Nanobody changes against a PIN domain

The binder covers a mostly helical surface of a PIN domain-containing protein from Cyclobacteriaceae, where hydrophobic side chains lie among charged ones. Structures and binding effects here all come from computation, not measurement.

Target: MIVPDTNIWIEFFKQSDHITPQIKDLLKHRQIATLEPIFSELIYGVRTNDEKEIVLSYWRILPKLNFSLLKAAEFANSNNYLNLGIGLIDAVIIEPVISNNLKLWTLDKKISRVVDAQFLY

Starting nanobody: QVQLQESGGGLVQAGGSLRLSCAASGSIVSKFSMGWYRQAPGKQRELVAHSVFEDFGVYADSVKGRFTISRDNAKNTVYLQMNSLKPEDTAVYYCNAIKGFGRGSEYNYWGQGTQVTVSS

A model of the two together, with the target as the first chain:
Amino acid sequence: MIVPDTNIWIEFFKQSDHITPQIKDLLKHRQIATLEPIFSELIYGVRTNDEKEIVLSYWRILPKLNFSLLKAAEFANSNNYLNLGIGLIDAVIIEPVISNNLKLWTLDKKISRVVDAQFLY
Amino acid sequence: QVQLQESGGGLVQAGGSLRLSCAASGSIVSKFSMGWYRQAPGKQRELVAHSVFEDFGVYADSVKGRFTISRDNAKNTVYLQMNSLKPEDTAVYYCNAIKGFGRGSEYNYWGQGTQVTVSS
Repeated sequence: MIVPDTNIWIEFFKQSDHITPQIKDLLKHRQIATLEPIFSELIYGVRTNDEKEIVLSYWRILPKLNFSLLKAAEFANSNNYLNLGIGLIDAVIIEPVISNNLKLWTLDKKISRVVDAQFLY
Repeated sequence: QVQLQESGGGLVQAGGSLRLSCAASGSIVSKFSMGWYRQAPGKQRELVAHSVFEDFGVYADSVKGRFTISRDNAKNTVYLQMNSLKPEDTAVYYCNAIKGFGRGSEYNYWGQGTQVTVSS
């Protein structure tokens, strides 16, 4: 199971030639899980009700990981994320991916440098 | 320019079925986000279904299990199979092709719509 971060989803909804085929293939094979913080960021950024409804249609069908703000904050503190420039929302996404032994798909190099390669897609 | 043409609407009794088609005037169905929307009189337009790839789609809760979206990339056509129709499904149904998201440059094409009327 792979967890695309917010920016991967944005590239998919834009129909990016590079990202879109990979997401389509992963969806077809049921290899995608997600998190409420990711889809909350997507909803925050939509411009129209039509875009909102498209985003929500994917939310309804995807497997969803549980997460905890306090657990993620403790995890981030223990790993010194503040000094590494990793924000709390990023920690709320990273922690459940690691604890469920899944793979995060991200374009953020700060995250890629910090997260062990076994948890990166 | 892309043109979208819906067909297959009409009058049907409750419990009946209709199949809508949307033919595109360009090779865009494989490259665009394709969807069906509907608008009943006095209501906001709402998403009915969105197609990701052939024989796969995501649906509004109100139509899940009754409607099926599909696409034929070779024919540049998108379909909506509507089963177990209810009077509340009465609306004008629009095909939509969109590329872009948020503040980026957008291609956003709409068909003229096809009327679906479900009698009790």

Numbering is sequential along each chain, rather than by an antibody scheme. Changed residues are always the binder's, and the residues they contact are the target's. Each round is compared with the working design, the best so far.

Q: Round 1 puts leucine in place of Phe101 and glycine in place of Arg103, both in CDR3. Phe101 lies against target Phe13, Val46, Glu51 and Val55, and Arg103 against Arg47. What happens?

A: The variant scores below the start and is dropped. It has no reliable pose, so contacts cannot explain why.

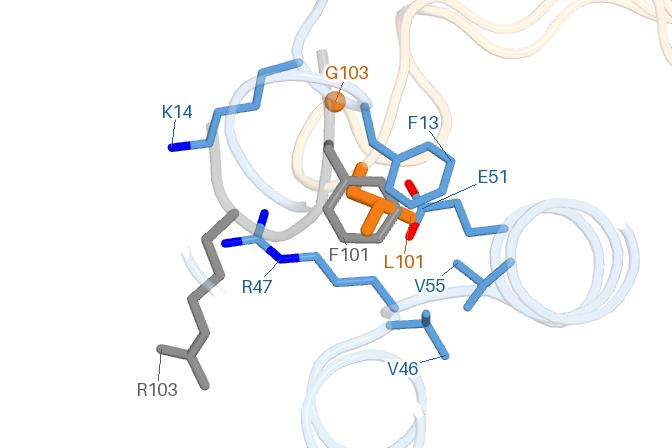
Leucine at 101 and glycine at 103 near target Phe13, Val46 and Arg47, with old side chains gray, new ones orange and target residues blue. These views use one predicted model apiece and draw its polar contacts as dashes; some don't hold up in repeat predictions, and the text doesn't count them.

Q: What about threonine in place of Lys99, which rests on target Gln15, and tyrosine in place of Gly102, whose backbone hydrogen-bonds to Arg47 and Glu51?

A: The pair is predicted to be neutral and is not kept. Tyr102 reaches a pocket of target Ile10, Phe13, Leu42, Gly45 and Val46, but losing glycine's hydrogen bonds may offset this.

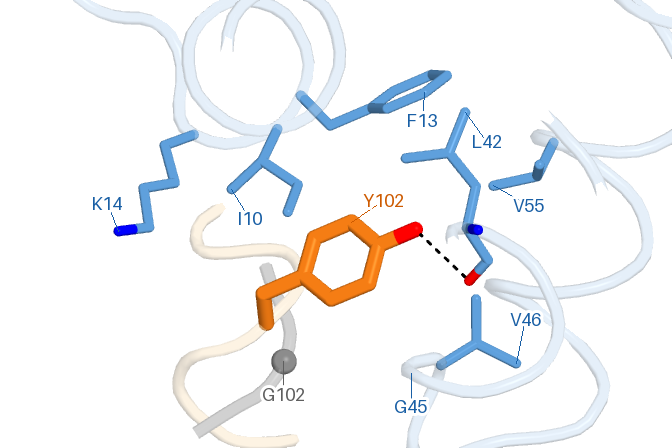
Tyrosine at 102 with target Ile10, Phe13, Leu42 and Val46.

Q: Round 3 tries tyrosine in place of CDR1's Phe32, which grazes target Gln15, and proline in place of CDR2's Val52, which contacts Tyr58. How does it fare?

A: It is a better predicted binder and becomes the working design. Tyr32 still only grazes Gln15, while Pro52 meets target Phe12. Binder Phe53 gains Leu27, and Phe101 gains a backbone hydrogen bond with Phe13. Proline may stiffen CDR2 usefully, though neither change is tested alone.

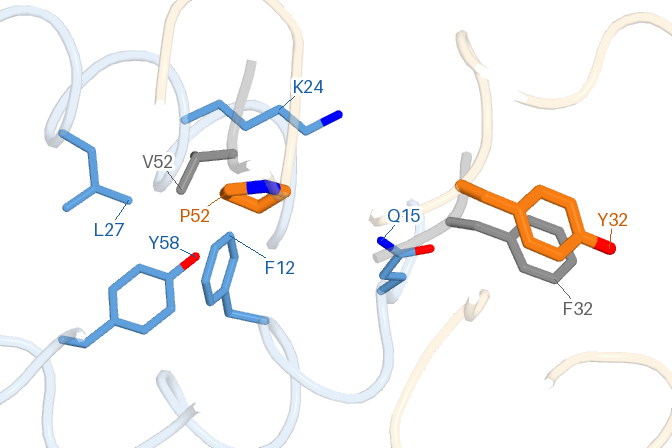
Proline at 52 and tyrosine at 32 with target Phe12, Gln15 and Tyr58.

Q: Phe53 lies along target Lys24, Leu27 and Lys28, while Ile98 brushes Gln15. What follows from lysine in place of Phe53 and tyrosine in place of Ile98?

A: Binding is predicted to weaken greatly, and both are discarded. No dependable pose emerges, but a positive charge beside two target lysines is plausibly unfavorable.

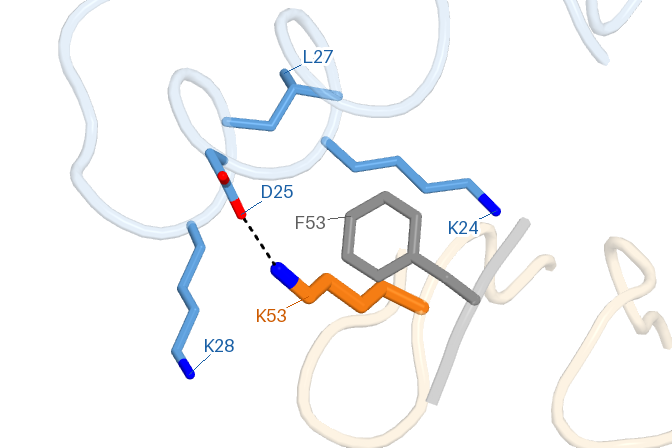
Lysine at 53 with target Lys24, Leu27 and Lys28.

Q: Round 5 has valine in place of His50, which touches target Ile54 and Tyr58, and tryptophan in place of Pro52, which touches Phe12. What is the effect?

A: It is far inferior by the score and is set aside. Its pose is uncertain; valine may leave a gap, or tryptophan may crowd CDR2.

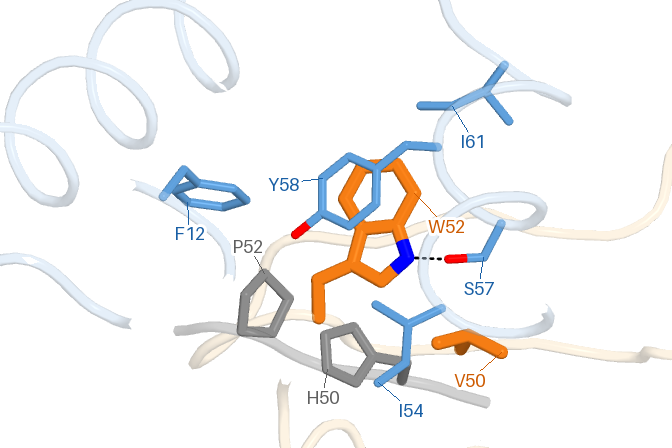
Tryptophan at 52 and valine at 50 with target Phe12, Ile54 and Tyr58.

Q: Consider tyrosine in place of Phe53, beside target Lys24, Leu27 and Lys28, and methionine in place of Phe101, against Phe13, Glu51, Ile54 and Val55. How do they score?

A: Far below the working design, which stays. With no trustworthy pose, neither the added hydroxyl nor the lost ring can be singled out.

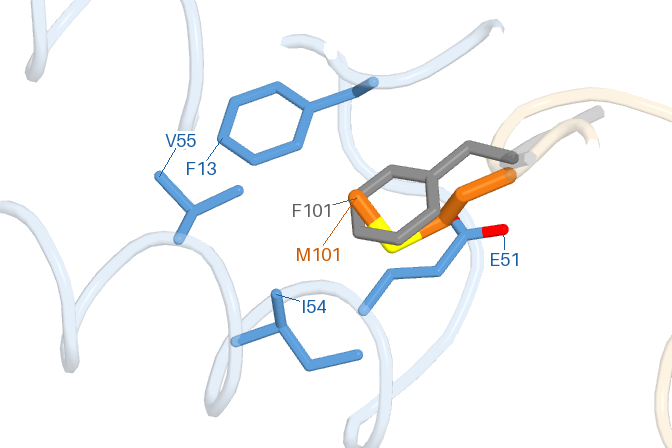
Methionine at 101 with target Phe13, Glu51, Ile54 and Val55.

Q: From those same contacts, what comes of leucine in place of Phe53 and serine in place of Phe101?

A: This is a much poorer predicted binder, also dropped. The pose is unresolved, but removing both rings probably sacrifices hydrophobic packing.

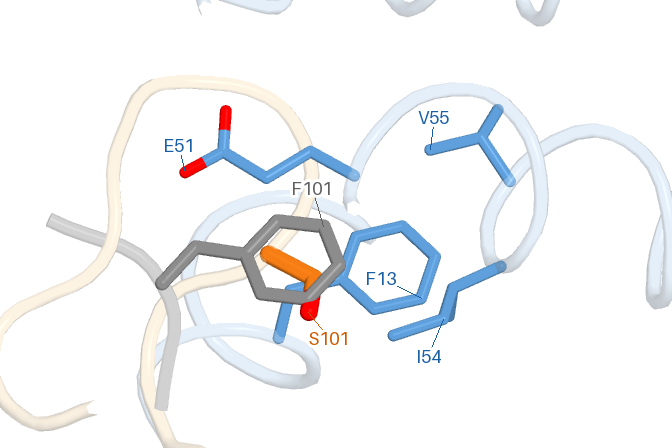
Serine at 101 with target Phe13, Ile54 and Val55.

Q: Round 8 puts leucine in place of Pro52 (on target Phe12), tyrosine in place of Phe56 (on Leu27 and Ile61), glycine in place of Lys99 (skimming Lys14 and Gln15) and tyrosine in place of Phe101 (on Phe13, Glu51, Ile54 and Val55). What results?

A: The set is predicted to be strongly deleterious and is rejected. Tyr101 enters the pocket, but the binder shifts: Leu52 leaves Phe12, Tyr56 loses Leu27, and framework contacts with target Asp50 and Glu53 disappear. These losses may outweigh the gain.

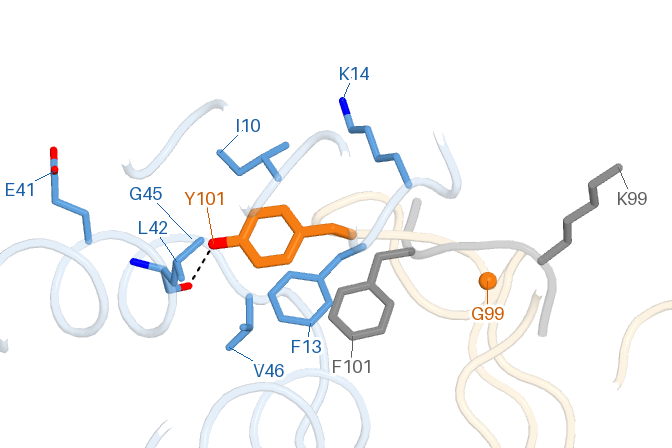
Tyrosine at 101 and glycine at 99 with target Ile10, Phe13 and Leu42.

Q: Gly100 hardly reaches target Phe13, Lys14 and Gln15, and Asn108 has no lasting contact. What about leucine in place of Gly100 and glutamine in place of Asn108?

A: Binding is predicted to strengthen greatly, and both are carried forward. Leu100 nestles against target Phe13, Glu51 and Ile54 and forms backbone hydrogen bonds with Phe13 and Lys14, largely taking over from binder Phe101. Gln108 makes no steady contact, so the added hydrophobic side chain is the likelier cause.

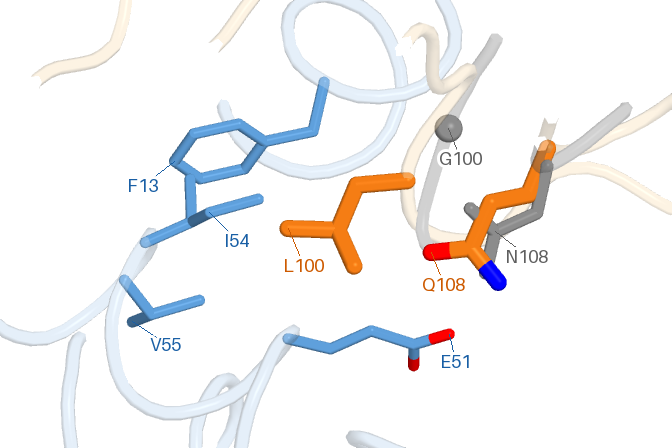
Leucine at 100 and glutamine at 108, with the old binder laid onto the new pose, and target Phe13, Glu51 and Ile54.

Q: Round 10 tries alanine in place of Ser33, which hydrogen-bonds to target Gln15, and serine in place of Gly104, which has no steady partner. What is predicted?

A: It scores about level and is not adopted. Ala33 cannot make that side-chain bond, which suggests the bond is dispensable.

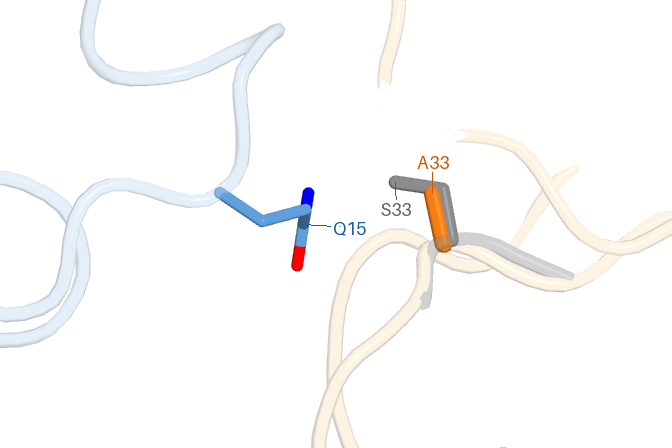
Alanine at 33 with target Gln15.

Q: Alanine in place of Ser33 returns, with aspartate in place of Glu54, glutamine in place of Gly57 and isoleucine in place of Val58. Positions 54 and 57 lack steady contacts; Val58 touches target Ser57, Tyr58 and Ile61. How does this compare?

A: It scores above the working design and replaces it. Ile58 keeps valine's partners, while binder Phe56 gains target Ile61 and binder Ile98 gains Ile54. Snugger hydrophobic packing may explain this, but no single change earns the credit.

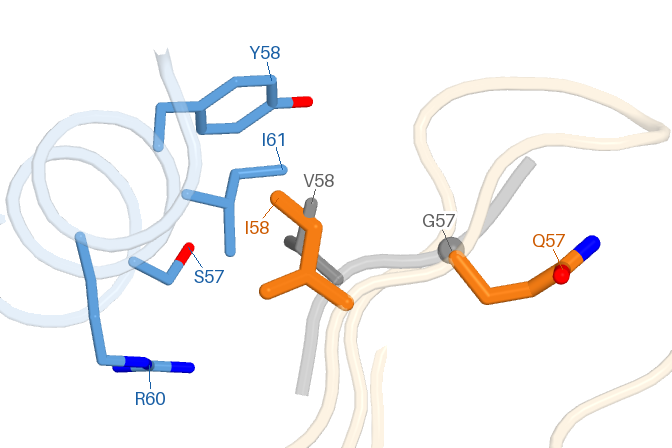
Isoleucine at 58 and glutamine at 57 with target Ser57, Tyr58 and Ile61.

Q: What of glutamine in place of Pro52, on target Phe12, and leucine in place of Ile58, on Ser57, Tyr58 and Ile61?

A: The pair is inferior by the score and is left behind. Leu58 keeps those partners, and Gln52 adds hydrogen bonds to target Gln15 and Tyr58. However, binder His50 loses Tyr58 and Phe53 loses Leu27, suggesting a less favorable CDR2 arrangement.

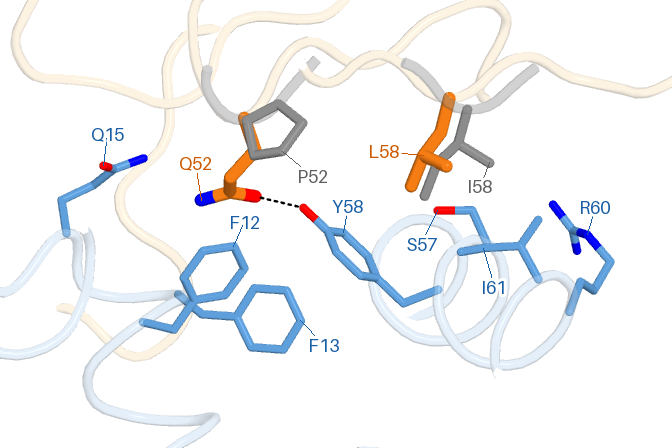
Leucine at 58 and glutamine at 52 with target Phe12, Gln15, Tyr58 and Ile61.

Q: Phe101 now occupies the pocket, and Tyr107 rests on target Arg47 and hydrogen-bonds to Glu51. What follows from tyrosine in place of Phe101 and serine in place of Tyr107?

A: Predicted binding is essentially unchanged, so the working design stands. Tyr101 keeps the pocket contacts and adds a hydrogen bond to target Leu42's backbone, while Ser107 scarcely reaches Arg47. Gain and loss may cancel.

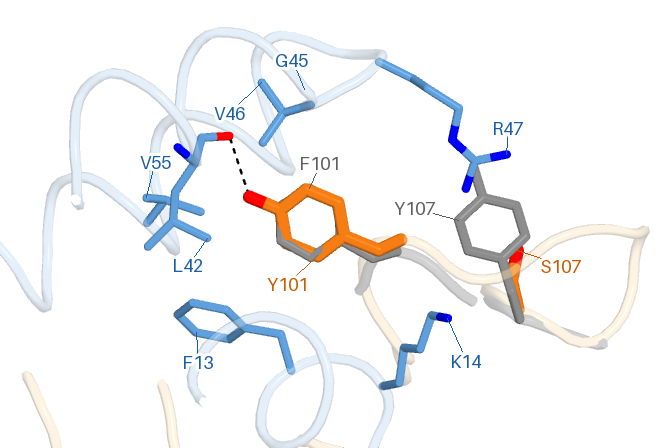
Tyrosine at 101 and serine at 107 with target Phe13, Leu42 and Arg47.

Q: Round 14 puts serine in place of His50 (on target Ile54 and Tyr58), isoleucine in place of Phe53 (on Phe12, Lys24, Leu27 and Lys28), tyrosine in place of Leu100 (on Phe13, Glu51 and Ile54) and aspartate in place of Gly102 (backbone-bonded to Arg47). What happens?

A: It scores far below the working design and is discarded. Lacking a credible pose, the loss cannot be traced to any one change.

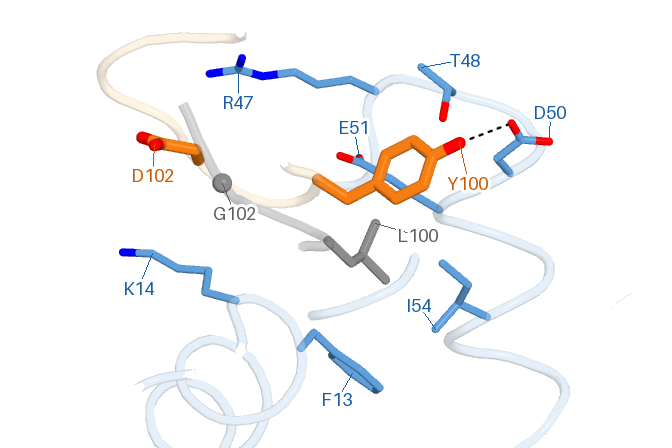
Tyrosine at 100 and aspartate at 102 with target Phe13, Arg47 and Glu51.

Q: Round 15 has glycine in place of Asp55 (grazing target Lys28), isoleucine in place of Tyr59 (backbone-bonded to Arg60), alanine in place of Ile98 (on Glu51 and Ile54) and serine in place of Phe101 (in the pocket). How does it fare?

A: These changes are predicted to be strongly deleterious and are not kept. Ser101 retains only target Lys14, and the other three positions lose their partners. The emptied pocket probably contributes.

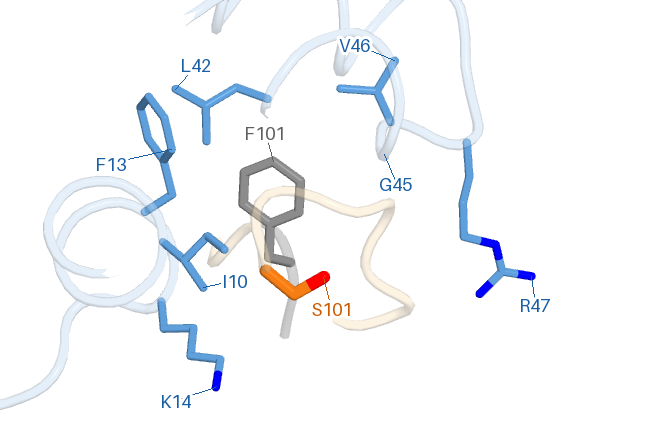
Serine at 101 with target Ile10, Phe13, Lys14 and Leu42.

The best design is that of round 11, which includes the changes from rounds 3 and 9. It scores far above the start, with a confidently modelled interface.

Final nanobody: QVQLQESGGGLVQAGGSLRLSCAASGSIVSKYAMGWYRQAPGKQRELVAHSPFDDFQIYADSVKGRFTISRDNAKNTVYLQMNSLKPEDTAVYYCNAIKLFGRGSEYQYWGQGTQVTVSS

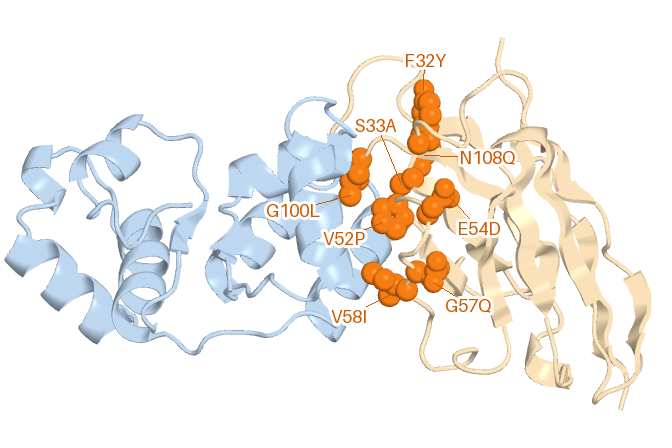
The whole final complex, with the target pale blue, the binder pale orange and side chains that differ from the start as orange spheres.

For this target, the predictions favor a hydrophobic CDR3: leucine at 100 against target Phe13 and Ile54, isoleucine at 98 alongside, and phenylalanine or perhaps tyrosine at 101 in the pocket by Leu42. In CDR2 they favor histidine at 50 and isoleucine at 58 against target Tyr58, proline at 52 on Phe12, and phenylalanines at 53 and 56 around Leu27. Binder framework residues Arg45 and Asp61 supply modelled salt bridges to target Asp50 and Arg60.

The predictions disfavor non-aromatic residues at 101, replacing His50, Pro52 or Phe53, and trading packing for extra hydrogen bonds. Because changes always come in groups, each preference remains an inference.